Student: The target is an antitoxin Xre/MbcA/ParS-like toxin-binding domain-containing protein from Sphingobacteriaceae. Its site is mostly helical and faces a 63-residue minibinder.

Target: MKYYETEDTAPQQQSIVAEMLAPYHSYFKSPVNKLSVIKGGLSSKSLSDLLEISGSTRFDLAKNLDLTEPTLRKHLSAPKELSTSLSEHVLFLLELYDKGLDTFGSIQEFKKWLPEYNIGIGAKPNDLLDSITGINIVMNELHRIDHGILA

Starting binder: SREEAKQITIAAFKEFIKNTLEDLEKKLRKAGVTSEEKIRVILMLSKLALKAGARKFIRANFN

In silico complex, binder last:
Amino acid sequence: MKYYETEDTAPQQQSIVAEMLAPYHSYFKSPVNKLSVIKGGLSSKSLSDLLEISGSTRFDLAKNLDLTEPTLRKHLSAPKELSTSLSEHVLFLLELYDKGLDTFGSIQEFKKWLPEYNIGIGAKPNDLLDSITGINIVMNELHRIDHGILA
Amino acid sequence: SREEAKQITIAAFKEFIKNTLEDLEKKLRKAGVTSEEKIRVILMLSKLALKAGARKFIRANFN
């Protein structure tokens, strides 16, 4: 039985996700630009983009961002700049999904990986997304996977 | 050994993909593509396709 070739042959989803992430790429590559946009505040569109890319429920995303679900809904419905700390968290998660797409070749495969216990991390990656430190631990594991894995 | 041949092949694919994407970026800029967002999307999608092809080759030839 061949593994998931049908997901590999549905390139429109990866293209949509790549297009949604493209506006953020300059921030991923430049710590100075990242700091600048975080201090200025990301638009609430970034939160909408993250929700769509991640496929998370509003409840689960709010929990990771240390928000109530009603507060998250308010951000989604009233376009305002996000606070510095929320902007930082959202941007780091967007970068995580960008690296996940790159590492696995499919956003769906990355999403399947997130809830699975990972020996290298000693936890489920999903359980670490509620802090910048946790996100960086997951990011480092993705770099290790990518370094070894054209195999 | 087969494992040594596999690792050599993986390293060759990594170098090929790196060089191909660098050349593609140069060609896009020389052709007048100035949108950084468009360049990033094209390079990302090209990288995903190249990595998928490399994985298929490795699977078919090295299990």

Tutor: Every effect here rests on a computed assessment of a predicted interface, so neither structures nor outcomes are measured.

Student: Binder Leu45 touches target Ser15, while Leu48 rests against target Leu101, Asp102 and Gly105. What about leucine 45 to isoleucine with leucine 48 to aspartate?

Tutor: The predicted effect is strongly negative, with no reliable binding arrangement. Aspartate may repel target Asp102, though the replacements aren't separated.

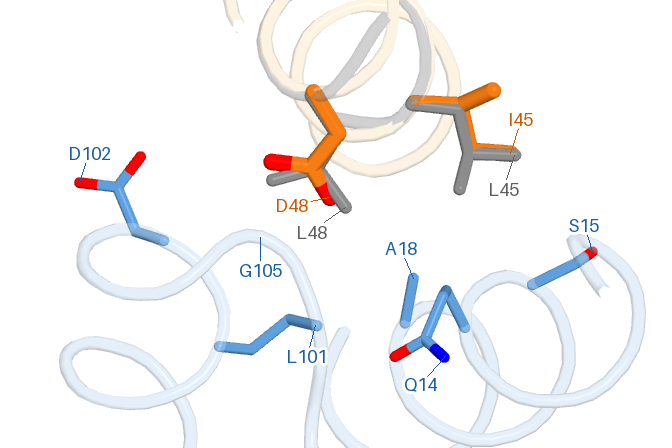
Leu48 to Asp and Leu45 to Ile, overlaid on the earlier pose near target Ser15 and Asp102, with old side chains gray, new ones orange and target residues blue. The close-ups each come from a single predicted structure, whose polar contacts are dashed; the text goes by what most predictions agree on, which may be fewer bonds.

Student: Binder Arg55 hydrogen-bonds to the backbone of target Thr103. How does arginine 55 to asparagine fare?

Tutor: It comes out far behind in the prediction, without a settled placement. Asparagine is probably too short to reach that backbone.

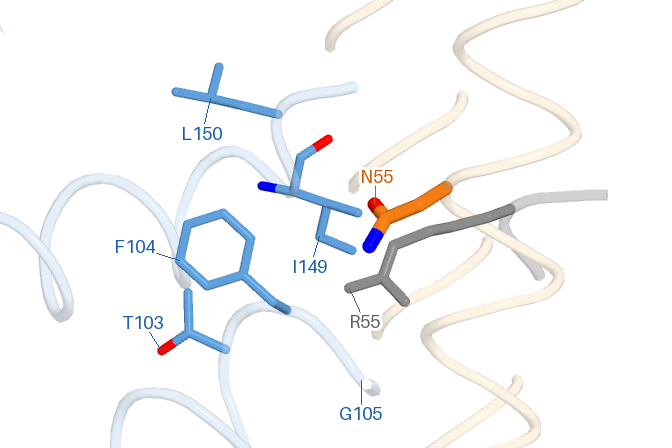
Arg55 to Asn near target Thr103 and Ile149.

Student: And arginine 40 to asparagine with methionine 44 to histidine? The originals touch target His25 and Asp102, respectively.

Tutor: The pair is predicted to bind far more weakly, and its position is uncertain. Both spots may need longer reach.

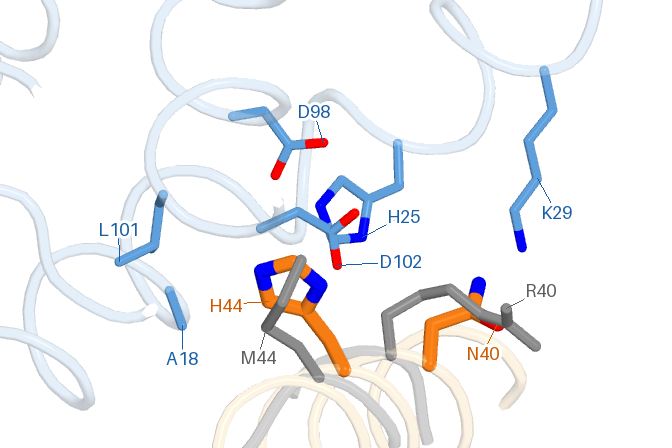
Arg40 to Asn and Met44 to His near target His25 and Asp102.

Student: What of lysine 47 to methionine, where lysine forms a salt bridge with target Asp102?

Tutor: The predicted effect is sharply negative, leaving no convincing complex. Methionine is similar in size but neutral, so charge likely matters.

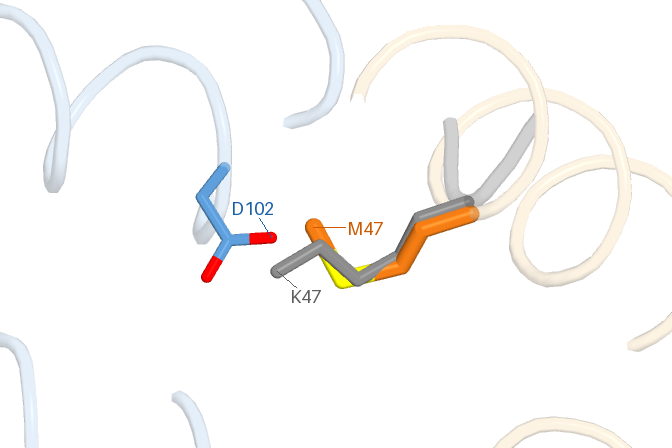
Lys47 to Met, overlaid on the earlier pose beside target Asp102.

Student: The next step pairs arginine 55 to lysine, at target Thr103, with arginine 59 to glutamate, which starts without a steady partner.

Tutor: It falls far behind in the prediction, with no dependable pose. Lysine's shorter reach or added negative charge near an acidic site could be responsible.

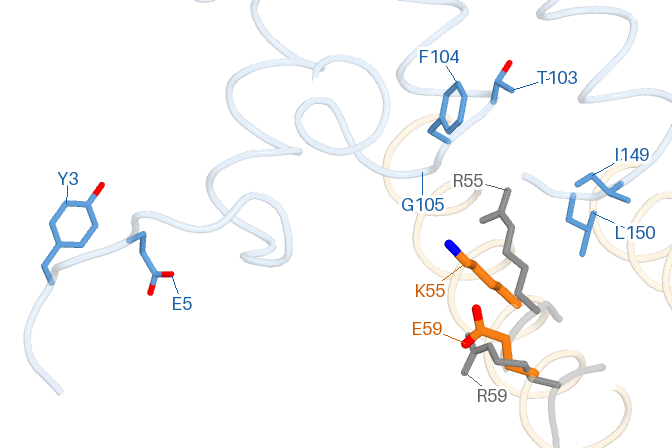
Arg55 to Lys and Arg59 to Glu near target Glu5 and Thr103.

Student: Binder Lys14 touches target Leu150 and hydrogen-bonds to the His147 backbone. What about lysine 14 to histidine, plus leucine 45 to glutamate beside target Ser15?

Tutor: Predicted binding is much weaker, and the arrangement is unresolved. Burying glutamate may be costly, but either replacement could contribute.

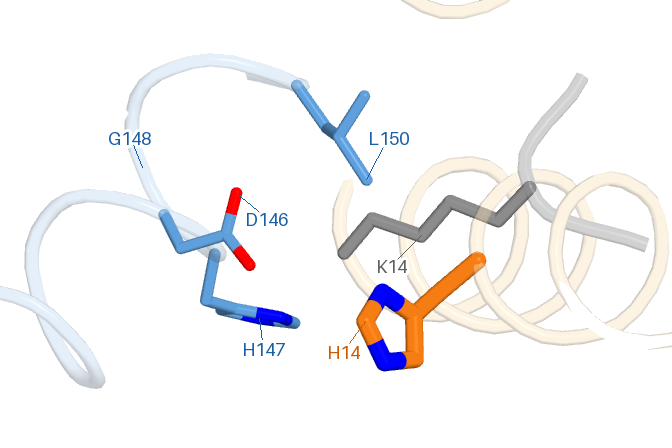
Lys14 to His near target His147 and Leu150.

Student: Take glutamate 37 to phenylalanine with arginine 59 to tyrosine. Only the glutamate has steady contacts, with target Ala22 and Pro23.

Tutor: The predicted effect is large and negative. With no trustworthy pose, the contacts can't explain it.

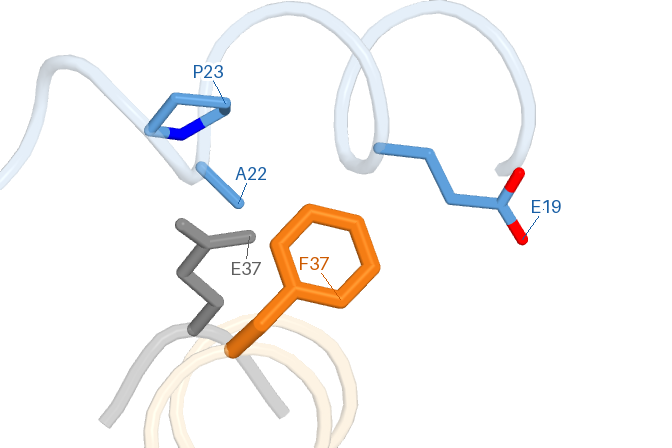
Glu37 to Phe near target Ala22 and Pro23.

Student: How about lysine 47 to arginine and arginine 55 to methionine, at the links to target Asp102 and Thr103?

Tutor: That comes out far behind in the prediction, without clear docking. Methionine's side chain cannot donate arginine's hydrogen bond, which may contribute.

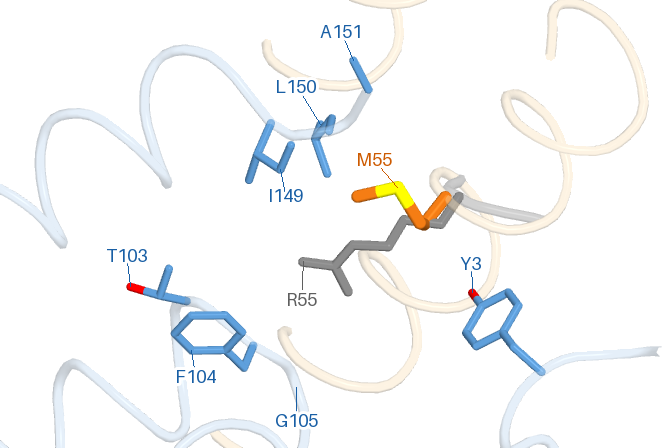
Arg55 to Met, overlaid on the earlier pose near target Thr103 and Ile149.

Student: And lysine 14 to phenylalanine, where lysine meets target His147 and Leu150?

Tutor: It is predicted to bind more tightly, replacing the start as the current lead. The ring lies against both residues, suggesting that packing outweighs the lost hydrogen bond.

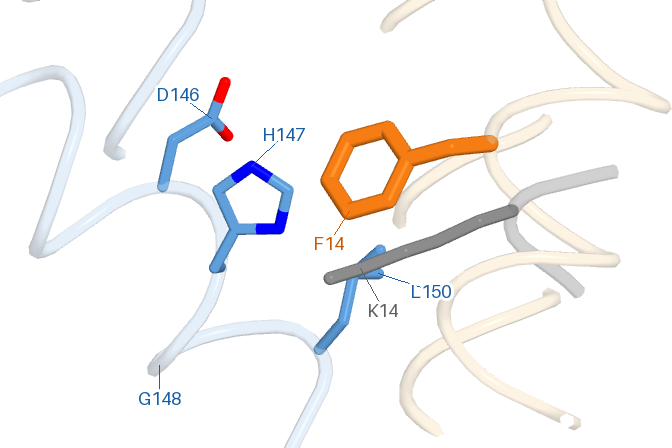
Lys14 to Phe near target His147 and Leu150.

Student: Binder Leu48 now touches target Leu101 and Asp102, and Arg55 touches target Ile149. What of leucine 48 to tyrosine with arginine 55 to lysine?

Tutor: The predicted effect is heavily negative, with no credible pose. Tyrosine may crowd the interface, or lysine may fall short.

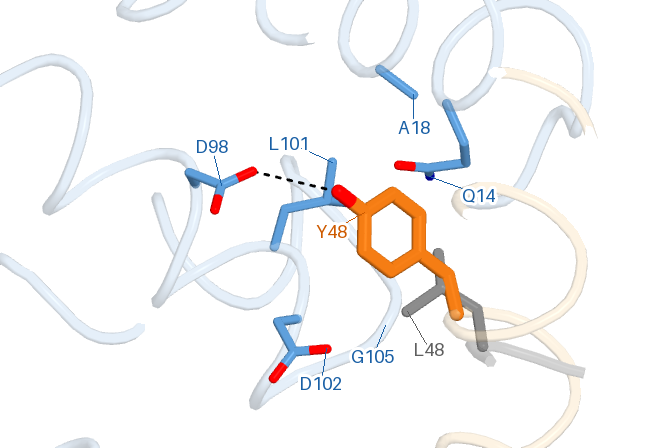
Leu48 to Tyr near target Leu101 and Asp102.

Student: Next come phenylalanine 14 to histidine, at target His147 and Leu150, and glutamate 37 to aspartate, at target Ala22 and Pro23.

Tutor: Together they come out ahead in the prediction, and both carry forward. His14 keeps target Leu150, while Asp37 keeps both partners. These contacts don't explain the gain, and neither replacement alone gets credit.

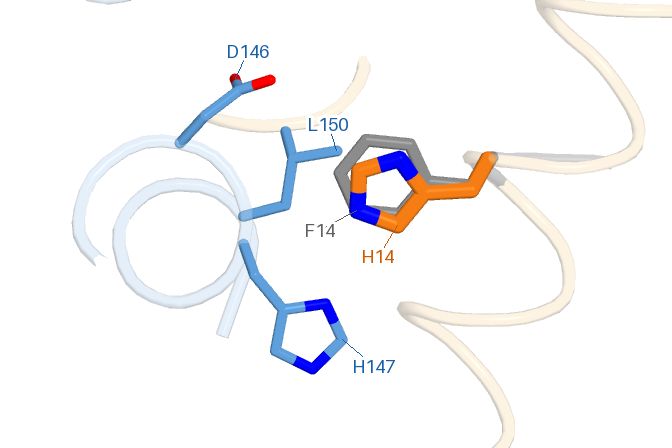
Phe14 to His near target His147 and Leu150.

Student: Binder Leu48 meets target Leu101, Asp102 and Gly105, while Ala52 has no regular partner. What about leucine 48 to alanine with alanine 52 to leucine?

Tutor: This is predicted to bind much more weakly, with no reliable placement. Alanine may leave a gap that Leu52 cannot fill.

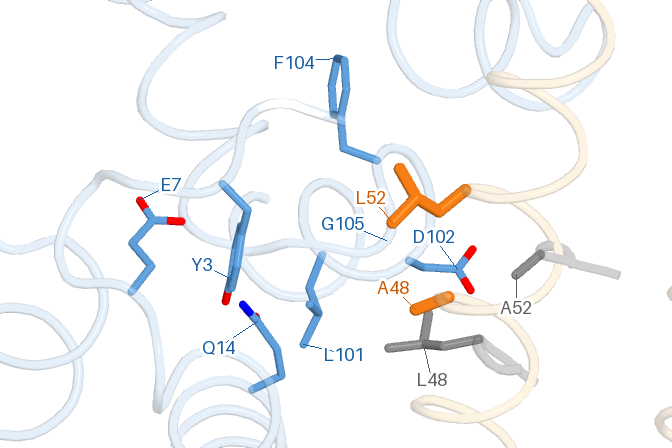
Leu48 to Ala and Ala52 to Leu near target Leu101 and Gly105.

Student: Binder Arg40 touches target Ala22 and His25, near Lys29. Binder Lys51 forms salt bridges with target Asp102 and Asp146 and bonds to the Asp102 backbone. What about arginine 40 to glutamate with lysine 51 to glutamate?

Tutor: The prediction puts it far behind, without a settled complex. Glu51 would plausibly repel both aspartates, though its effect isn't isolated.

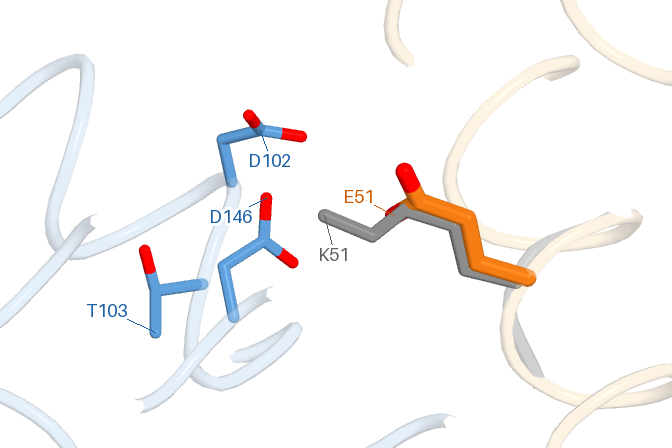
Lys51 to Glu, overlaid on the earlier pose near target Asp102 and Asp146.

Student: And valine 41 to tyrosine with methionine 44 to aspartate? Valine touches target Ala18 and Glu19; methionine touches target Ala18, Leu101 and Asp102.

Tutor: The predicted effect is strongly negative, and docking is uncertain. Crowding by tyrosine or repulsion between aspartates could explain it.

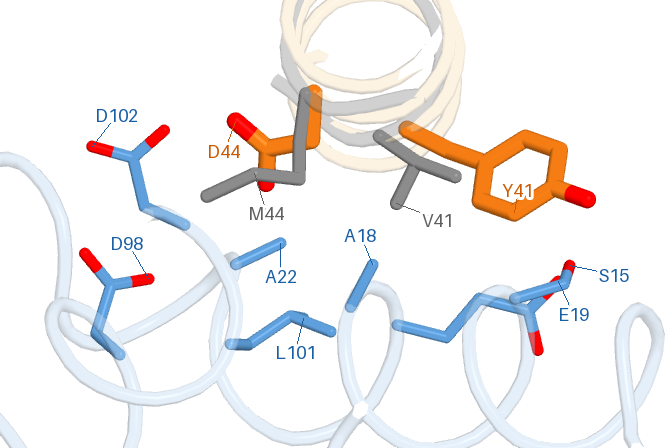
Val41 to Tyr and Met44 to Asp, overlaid on the earlier pose near target Ala18 and Asp102.

Student: Consider aspartate 37 to glutamate, at target Ala22 and Pro23, with leucine 48 to phenylalanine, at target Leu101, Asp102 and Gly105.

Tutor: Predicted binding is far weaker, with no clear pose. Earlier leads accommodate Glu37, so I suspect the ring's bulk.

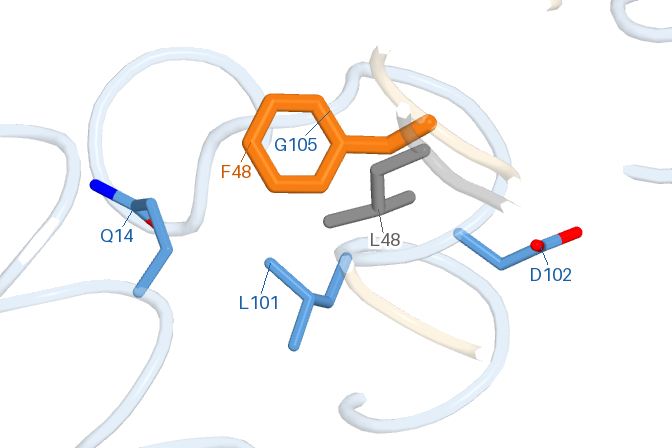
Leu48 to Phe near target Leu101 and Gly105.

Student: What about aspartate 37 to asparagine with arginine 40 to tyrosine? Both originals touch target Ala22, aspartate also reaching Pro23 and arginine His25.

Tutor: The predicted effect is positive, making this the current lead. Asn37 retains only target Ala22. Tyr40 lies against target Ala18, Leu21, Ala22 and His25 and hydrogen-bonds to Asp98, while binder His14 gains target His147. Broader packing and relief from repulsion by target Lys29 probably help, though Asn37 may contribute.

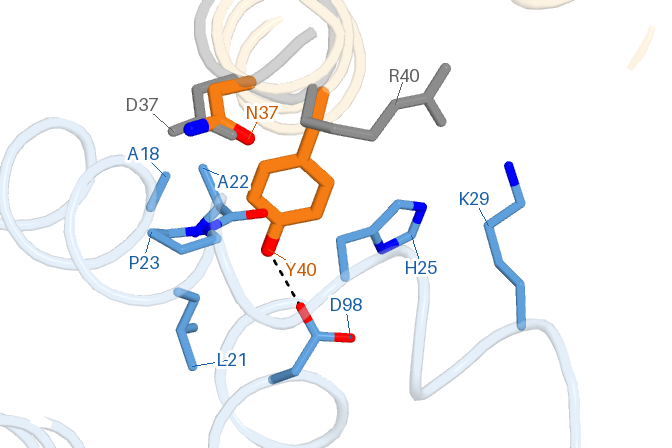
Arg40 to Tyr and Asp37 to Asn near target Ala22, His25 and Asp98.

Student: Then tyrosine 40 to lysine, starting from those same contacts?

Tutor: It lands far behind in the prediction. Lys40 touches only target His25. Asn37 regains target Pro23, but Met44 loses its packing against target Leu101 and Asp102, as does Lys47 against Asp102. Tyrosine therefore seems to steady neighboring contacts too.

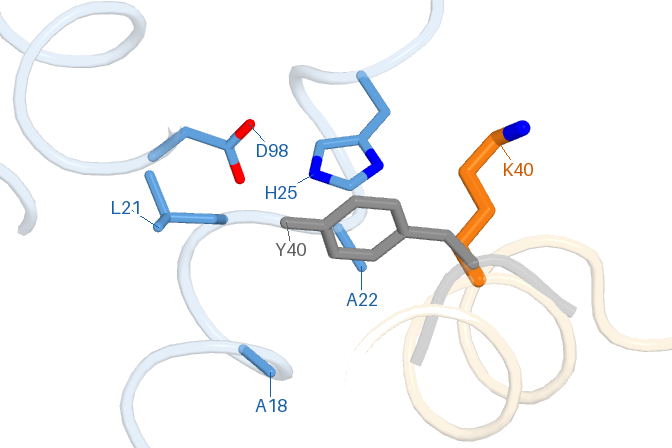
Tyr40 to Lys near target Leu21, His25 and Asp98.

Student: Binder Ala54 only grazes target Leu150. How does alanine 54 to methionine fare?

Tutor: The predicted effect is negative. Methionine finds no lasting partner, and the contacts offer no clear reason for the loss.

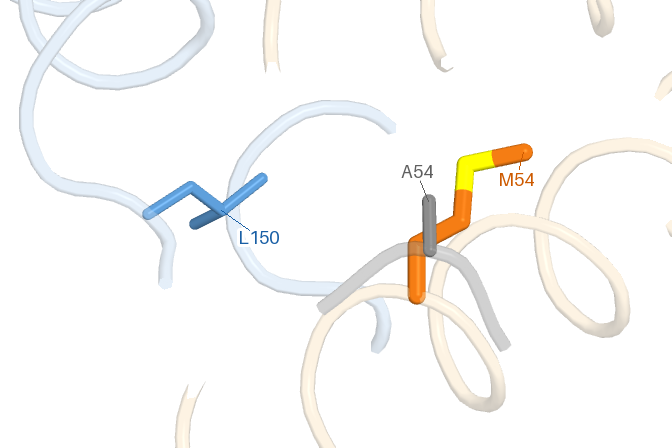
Ala54 to Met near target Leu150.

Student: And tyrosine 40 to arginine, at the target patch around Leu21 and Asp98, with serine 46 to valine, where serine has no steady contact?

Tutor: That is predicted to bind more weakly. Arg40 keeps only target Ala22 and His25, and Val46 finds no partner. Asn37 regains target Pro23, but binder His14, Leu45 and Leu48 lose target His147, Gln14 and Gly105, respectively. Losing the ring is the likelier cause.

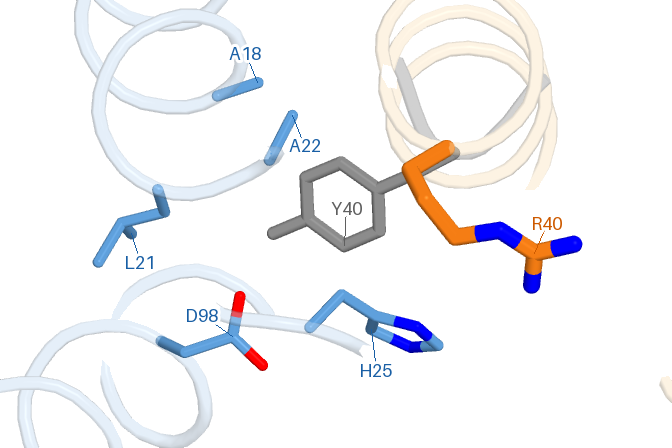
Tyr40 to Arg near target Ala22, His25 and Asp98.

Student: Which design is best overall?

Tutor: The one carrying His14, Asn37 and Tyr40 comes out far ahead of the start in the prediction, with a confidently modelled interface.

Its sequence: SREEAKQITIAAFHEFIKNTLEDLEKKLRKAGVTSENKIYVILMLSKLALKAGARKFIRANFN

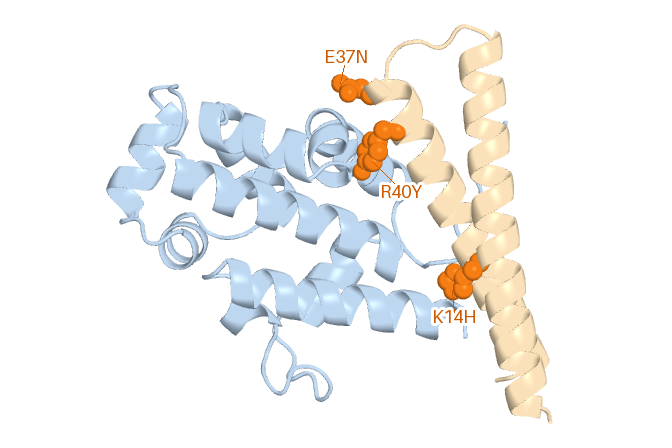
The final complex, with the target pale blue, the binder pale orange and side chains differing from the start as orange spheres.

Student: So what does this target want from a binder?

Tutor: The predictions favor tyrosine at binder position 40, combining broad packing with a hydrogen bond to target Asp98. They favor Lys47 facing target Asp102, a ring at 14 against target Leu150, and keeping Arg55, although it has no steady contact in the final model.

With less certainty, because the evidence comes from paired replacements, they favor Lys51 between target Asp102 and Asp146, a small polar residue at 37, and nonpolar Val41, Met44, Leu45 and Leu48. They argue against acidic side chains along that face, rings or alanine at 48, and methionine at 54.